Tuning a nanobody against a TlpA family protein disulfide reductase

The starting design is a nanobody set against a TlpA family protein disulfide reductase from Neolewinella litorea, with its CDR3 loop along the edge of a target strand and its CDR1 loop against a neighbouring helix. Every structure and outcome described here is computed by a prediction model, and none has been measured at the bench.

Target sequence: MVFVNFWAEWCPPCLAEMPGIDRLYRDFADDERVAFLLVNVDADFRKGREWVERRGFAFPIYHLRGPLPGELEATSLPTTYVLGPAGEVLLVHRGMADYDTREFRERLDHLADEVAGAR

Starting nanobody: QVQLVESGGGLVQAGGSLRLSCAASRRLFRFYNMAWFRQAPGKEREFVAKISSSGSSTTYGDSVKGRFTISRDNAEYLVYLQMDSLKPEDTAVYYCAASVHLDAPSAAEEYNYWGQGTQVTVSS

The two are predicted to dock like this:
């Protein structure tokens, strides 16, 4: 199961949610059921990389290098998906959110269990 | 794959009550936001009611507020629409829908899975 977030260094609401995403990531970092994919869409990836390095965030970042696969879209930022093992969309949110909550942690945990149990 | 099947439609007199049910085919149902929409012949599909995945938040269209109640049973993968004080203008095909959006949307285009619909006819 993959938590996917599309962001850019020029996007203030993207940057505002990153501390919460970092705390969420740290709680799931050793959880083999969940991977985190923080996809930077800046034309110059150095801006996003340097911004994350200056803040000391633990999550890995990736650079978007082409068109998005399948049904995914990032026409607005930030956009967040949770994807199942077959690439199915389990959750989508457009705009800023607080993912650093008990409710969202419980939702991720339950989604990961249901996906694993569906095998 | 999520599959939704509505039931409980039929003919009822004005002022009567009817309960619609929506059955889902997947365990992931409890993580979907659910809604009811309706469509009368020659009209656009209209938002009726929505319920959050936990069942803690509900919202109603203005034309049904105070008369209709949405609820869910996540253990049985069921969503209900209790329709009270029915009027002839409530006559439509009623659709159950599921959304993967974090918050339950009211726009039909934000719903990912749809049932085939059930006919409700309210006679005067």
């Amino acid at each position: 199961m993959v938590f996917v977030n599309f962001w850019a260094e020029w996007c203030p609401p993207c940057l505002a949610e990153m501390p919460g995403i970092d705390r969420l990531y740290r709680d799931f970092a050793d959880d083999e059921r969940v991977a985190f994919l923080l996809v930077n869409v800046d034309a110059d990836f150095r801006k996003g990389r340097e911004w994350v390095e200056r803040r000391g965030f633990a999550f890995p970042i990736y650079h978007l290098r082409g068109p998005l696969p399948g049904e995914l879209e990032a026409t607005s930022l930030p956009t967040t998906y949770v994807l199942g093992p077959a690439g199915e969309v389990l959750l989508v949110h457009r705009g800023m959110a607080d993912y650093d909550t008990r409710e969202f942690r419980e939702r991720l945990d339950h989604l990961a269990d249901e996906v694993a149990g569906a095998r | 794959q999520v599959q939704l099947v509505e039931s409980g439609g039929g003919l009822v007199q004005a002022g009567g009550s009817l309960r619609l049910s929506c059955a889902a085919s997947r365990r992931l149902f409890r993580f979907y936001n659910m809604a009811w929409f309706r469509q009368a012949p020659g009209k656009e599909r209209e938002f009726v009611a929505k319920i959050s995945s936990s069942g803690s938040s509900t919202t109603y269209g203005d034309s049904v507020k105070g008369r209709f109640t949405i609820s869910r049973d996540n253990a049985e993968y069921l969503v209900y629409l209790q329709m009270d004080s029915l009027k002839p203008e409530d006559t439509a095909v009623y659709y159950c829908a599921a959304s993967v959006h974090l918050d339950a949307p009211s726009a039909a285009e934000e719903y990912n899975y749809w049932g085939q619909g059930t006919q409700v006819t309210v006679s005067s």

Residues are numbered sequentially along each chain, without an antibody numbering scheme. In CDR3, the binder's V100 and L102 make backbone-to-backbone hydrogen bonds with target V92, while H101 rests against that same residue. The V100 side chain touches target V89 and L90, and L102 touches target H93 and F104. In CDR1, binder R27 forms a salt bridge with target E114, and L28 leans on that glutamate. Binder F31 lies against target R107, H110 and L111, with a backbone hydrogen bond to R107.

Each trial makes substitutions in the binder and is compared with the parent sequence, the best design up to that point.

Trial 1 combines L28Y and H101Y, and predicted affinity is essentially unchanged. Binder Y28 keeps the contact with target E114, adds a backbone hydrogen bond to it, and reaches L90 and V115. Binder Y101 still touches target V92 and now hydrogen-bonds to R94, while binder R27 gains contact with target A118. Extra contacts need not mean a better design, and the parent sequence stays.

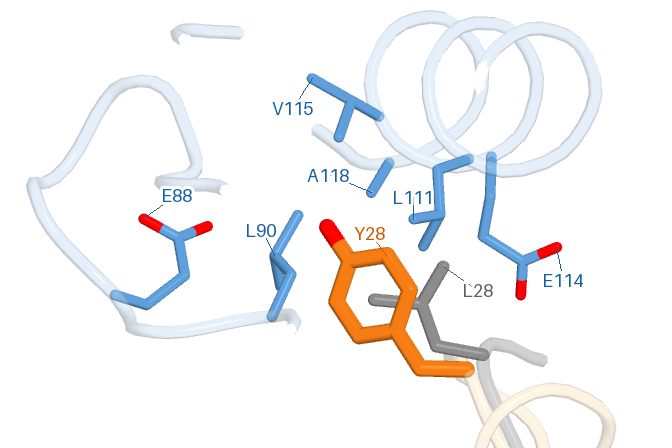
L28Y near target L90, E114 and V115, with the old side chain in gray, the new one in orange and target residues in blue. Only one of the repeated predictions is pictured each time, with dashes for its possible hydrogen bonds; a bond that most other predictions lack is treated as absent in the text.

Trial 2 pairs R27V with F31L and underperforms in silico. The model can no longer place the binder with confidence. Valine cannot make the salt bridge that R27 has with target E114, and leucine changes the shape presented to the helix, but their effects cannot be separated. Both are dropped.

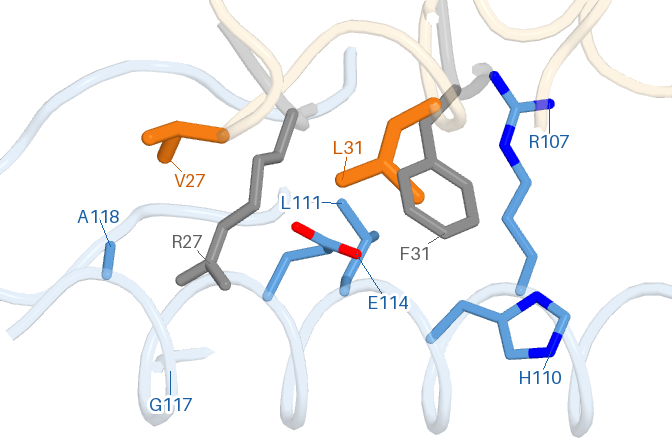
F31L and R27V with target R107, H110, L111 and E114.

Trial 3 makes F31T, and predicted affinity rises. Threonine keeps the backbone hydrogen bond to target R107 and the contact with L111, but gives up the ring's packing against R107 and H110. Lost packing does not explain a gain, though a small, partly polar side chain may sit more easily beside these polar helix residues. F31T joins the parent sequence.

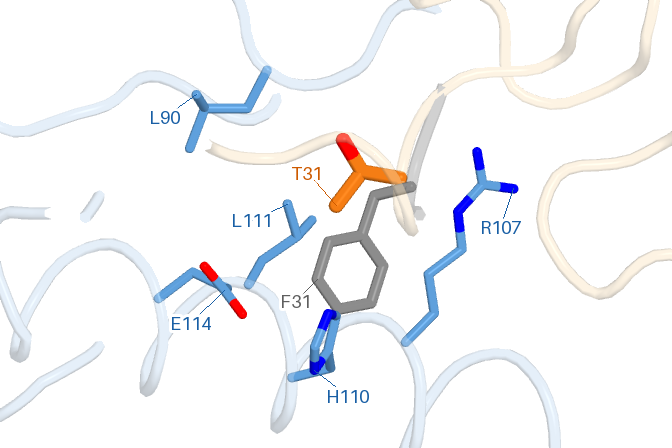
F31T beside target R107, H110 and L111.

Trial 4 introduces T31F and L102I, and predicted affinity falls sharply. No reliable pose emerges. In the parent sequence, binder L102 nestles against target L91, H93 and F104, with backbone hydrogen bonds to V92 and R107. Because T31F simply restores a starting residue that allows a pose, L102I is the likelier cause of its loss. Isoleucine branches closer to the backbone and may fit this spot poorly. Neither is kept.

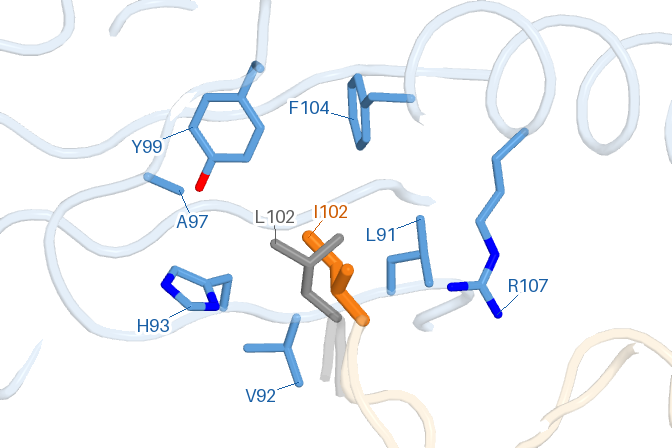
L102I among target L91, V92, H93, F104 and R107.

With L102S, trial 5 underperforms by a wide margin in silico. The binder's placement is again uncertain. Serine is probably too small and polar to replace leucine against target L91 and F104, so it is discarded.

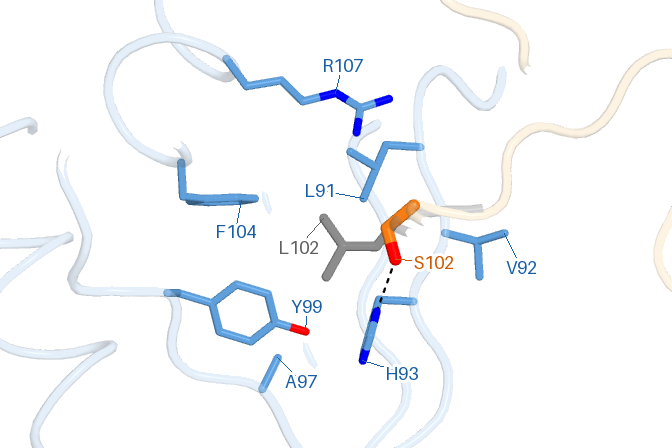
L102S with target L91, V92, H93 and F104.

Trial 6 tests L102D, and predicted affinity falls steeply. This complex also lacks a dependable pose. Aspartate branches where leucine does, but would bring a charge into largely nonpolar surroundings, and nearby target R107 evidently does not compensate. Position 102 appears to need both shape and hydrophobicity, and leucine stays.

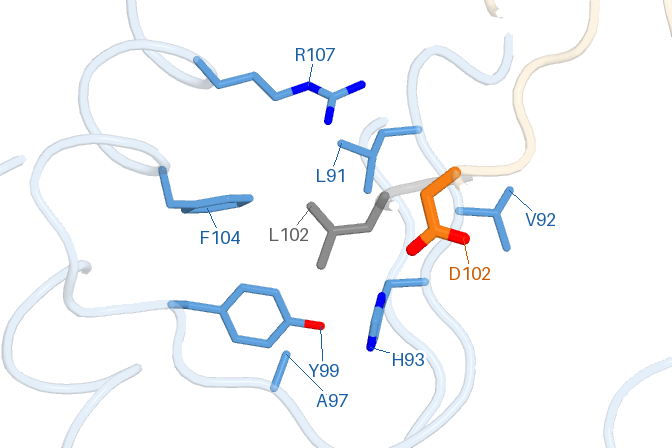
L102D near target H93, F104 and R107.

In trial 7, V100P lowers predicted affinity. Binder V100 touches target L90 and pairs its backbone with V92, whereas the proline variant cannot be docked convincingly. Proline has no amide hydrogen and restricts the backbone, either of which could disturb pairing along a strand. Valine is retained.

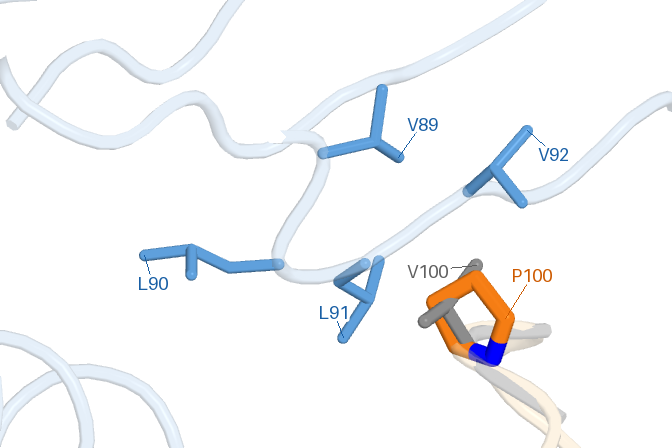
V100P alongside target V89, L90, L91 and V92.

Trial 8, H101G, underperforms the parent sequence in silico. The histidine that rests on target V92 is gone, and the model settles on no clear pose. Glycine may leave the loop too flexible between its two backbone anchors. The substitution is set aside.

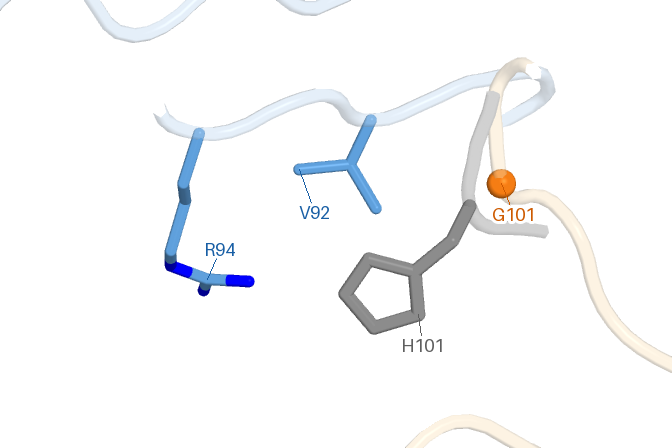
H101G near target V92 and R94.

Trial 9 makes H101N, and predicted affinity holds level. Asparagine only grazes target V92 and R107, while binder R27 gains a hydrogen bond to the backbone of target E114. Close side-chain packing on V92 therefore seems dispensable at position 101. With no gain, the parent sequence stands.

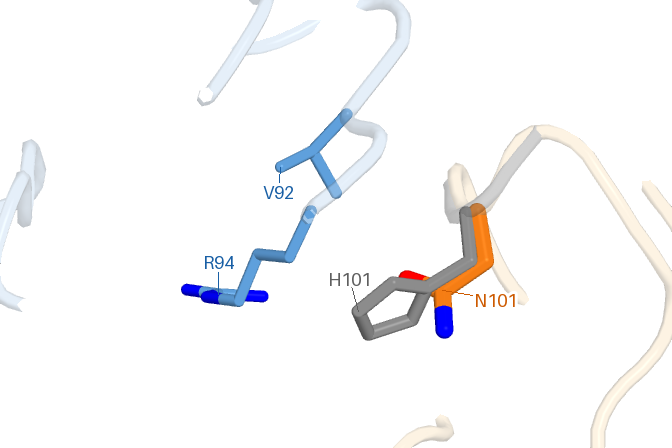
H101N beside target V92 and R94.

Trial 10 combines V100F with L102D, and predicted affinity falls a long way. Both residues that pair with target V92 are replaced, and no trustworthy pose results. L102D already does comparable damage alone, so this says little about phenylalanine at position 100. Neither is carried forward.

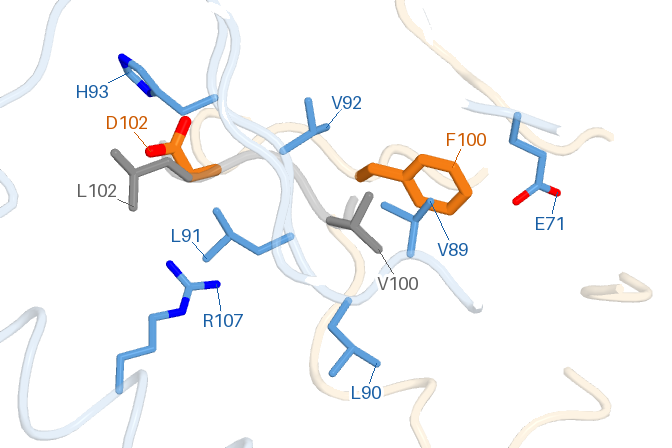
L102D and V100F with target V89, L90, L91, V92, H93 and R107.

Trial 11, with L28R and S53N, performs on a par with the parent sequence in silico. Binder R28 keeps the contact with target E114, reaches L90 and forms a salt bridge with E88. In CDR2, N53 lies against target R107, which the serine only brushes. Exposed salt bridges often yield little because both charges must shed water, which may apply here. The parent sequence is unchanged.

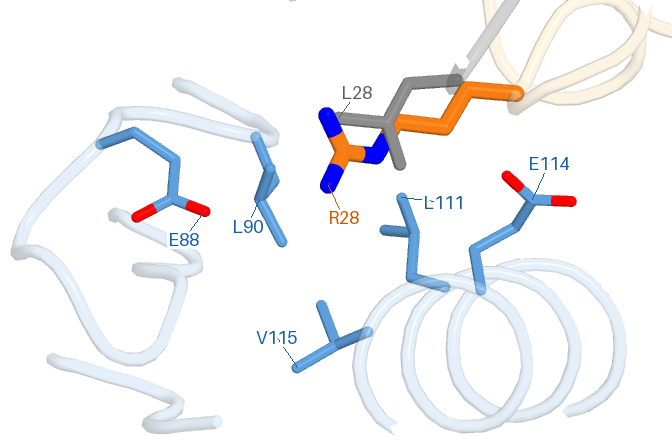
L28R with target E88, L90 and E114.

For H101L in trial 12, predicted affinity falls. Leucine touches target V92 just as histidine does, so the contacts offer no explanation. Histidine, asparagine and tyrosine (the last alongside L28Y) are tolerated here while leucine and glycine are not, suggesting a preference for a side chain with a polar group. Histidine remains.

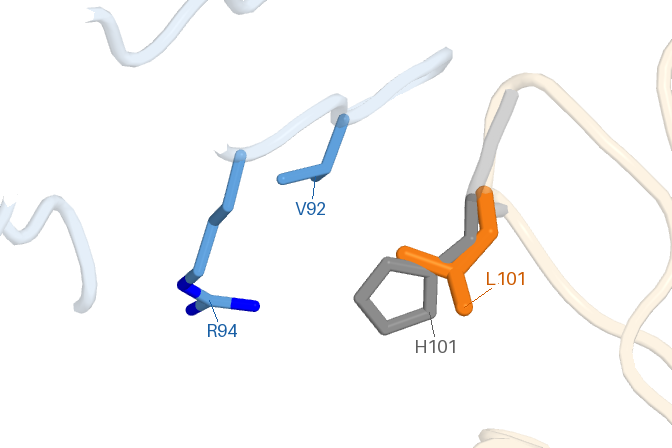
H101L next to target V92 and R94.

Trial 13 makes Y32L and outperforms the parent sequence in silico. Neither tyrosine nor leucine at this CDR1 position keeps a consistent contact with the target. The benefit may be indirect, perhaps through the shape of the loop, but the contacts cannot confirm that. Y32L is carried forward with F31T.

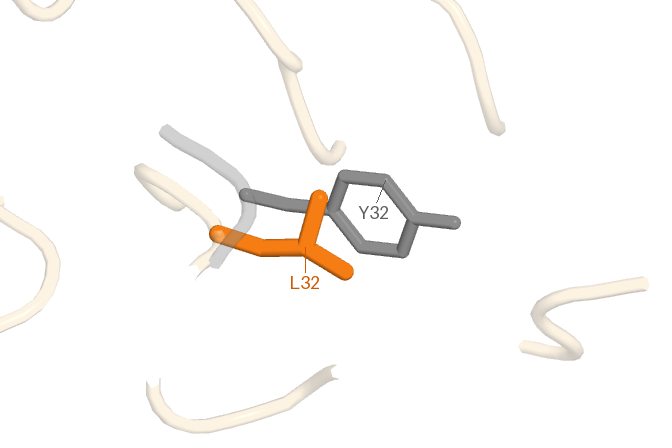
Y32L, with no target residue close enough to be drawn.

Trial 14 pairs S53R with D103G, and predicted affinity falls heavily. Binder R53 presses against target R107, bringing two positive charges together. Binder G103 loses the aspartate's light touch on target H93 and may loosen CDR3. Elsewhere, binder V100 gains contact with target L91 and binder E110 forms a salt bridge with target R94, while binder T31 loses a contact it has with target H110 in the current parent sequence. Repulsion is a plausible cause, though either substitution could be responsible. Both are dropped.

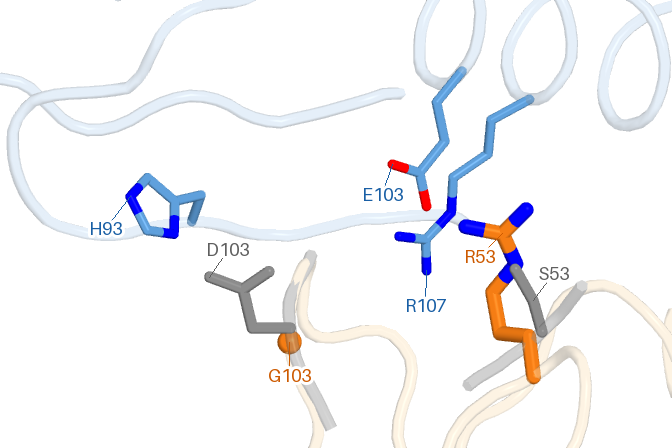
S53R and D103G with target H93, E103 and R107.

Trial 15 introduces S53W and N112Q, and predicted affinity rises substantially. Where serine hardly reaches target R107, tryptophan spreads across target E103, E106, R107 and H110 and hydrogen-bonds to E103. Its broad, uncharged ring can cover the long side chains of this helix while offering an NH group to a glutamate. Binder position 112 has no lasting target contact before or after. The contacts point to W53 as the likely source of the gain, although it is not tested alone. Both substitutions enter the parent sequence.

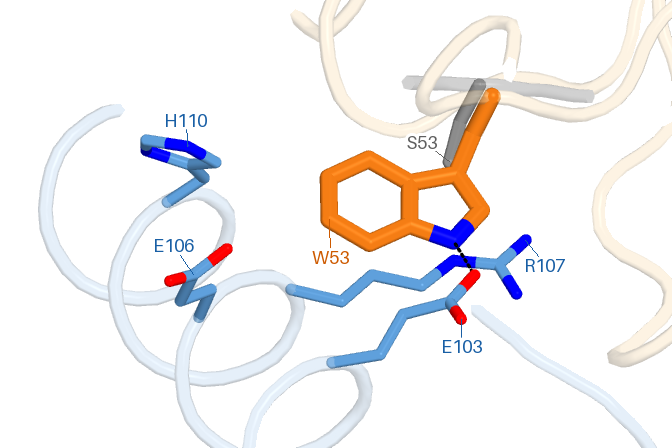
S53W against target E103, E106, R107 and H110.

Trial 16 makes V100I, leaving predicted affinity about where it was. Isoleucine preserves the backbone pairing with target V92 and the contact with L90, and adds packing against V89 and V92. There seems to be room for the extra carbon but little reward, so valine stays.

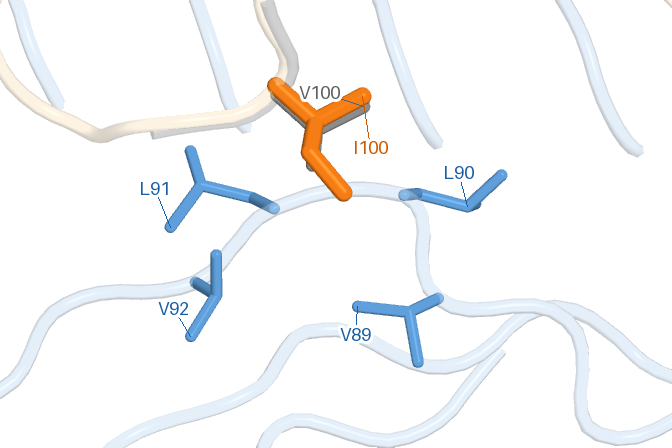
V100I along target V89, L90, L91 and V92.

The best design overall is the one from trial 15, carrying F31T, Y32L, S53W and N112Q. It far outperforms the starting design in silico, and its interface is predicted with confidence.

Final nanobody: QVQLVESGGGLVQAGGSLRLSCAASRRLFRTLNMAWFRQAPGKEREFVAKISWSGSSTTYGDSVKGRFTISRDNAEYLVYLQMDSLKPEDTAVYYCAASVHLDAPSAAEEYQYWGQGTQVTVSS

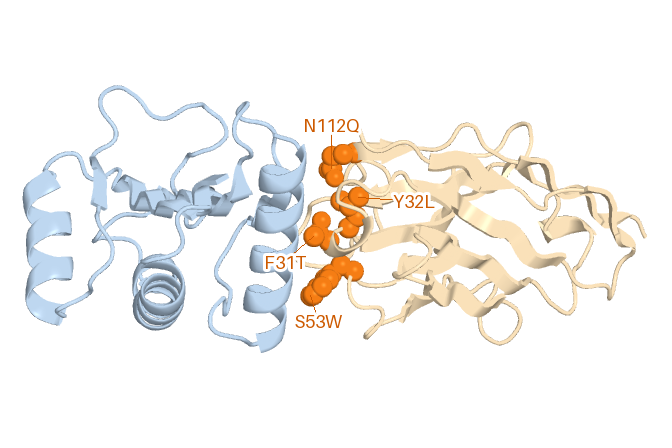
The whole final complex, with the target in pale blue, the binder in pale orange and the side chains that differ from the start as orange spheres.

The predictions favor a binder that pairs its CDR3 backbone with target V92 through positions 100 and 102. Leucine is the preferred side chain at 102, lying against target H93, Y99 and F104 in the final model. Valine or isoleucine suits position 100 beside target L90, and a polar side chain such as histidine or asparagine suits 101.

Along the helix, the predictions favor threonine over phenylalanine at binder position 31, next to target H110 and L111, and tryptophan at 53, covering the target's surface from E103 to H110. Leucine is preferred to tyrosine at binder position 32 for reasons the contacts do not reveal, and Q112 comes along with W53 without evidence of its own. At the rim, binder R27 ends up in a salt bridge with target E88, and position 28 appears to accept leucine, tyrosine or arginine near target L90 and E114.

The choices to avoid, according to the predictions, are serine, aspartate and probably isoleucine at binder position 102, proline at 100, and glycine or leucine at 101. The pairs R27V with F31L and S53R with D103G are also disfavored, the latter suggesting caution about placing a positive charge beside target R107.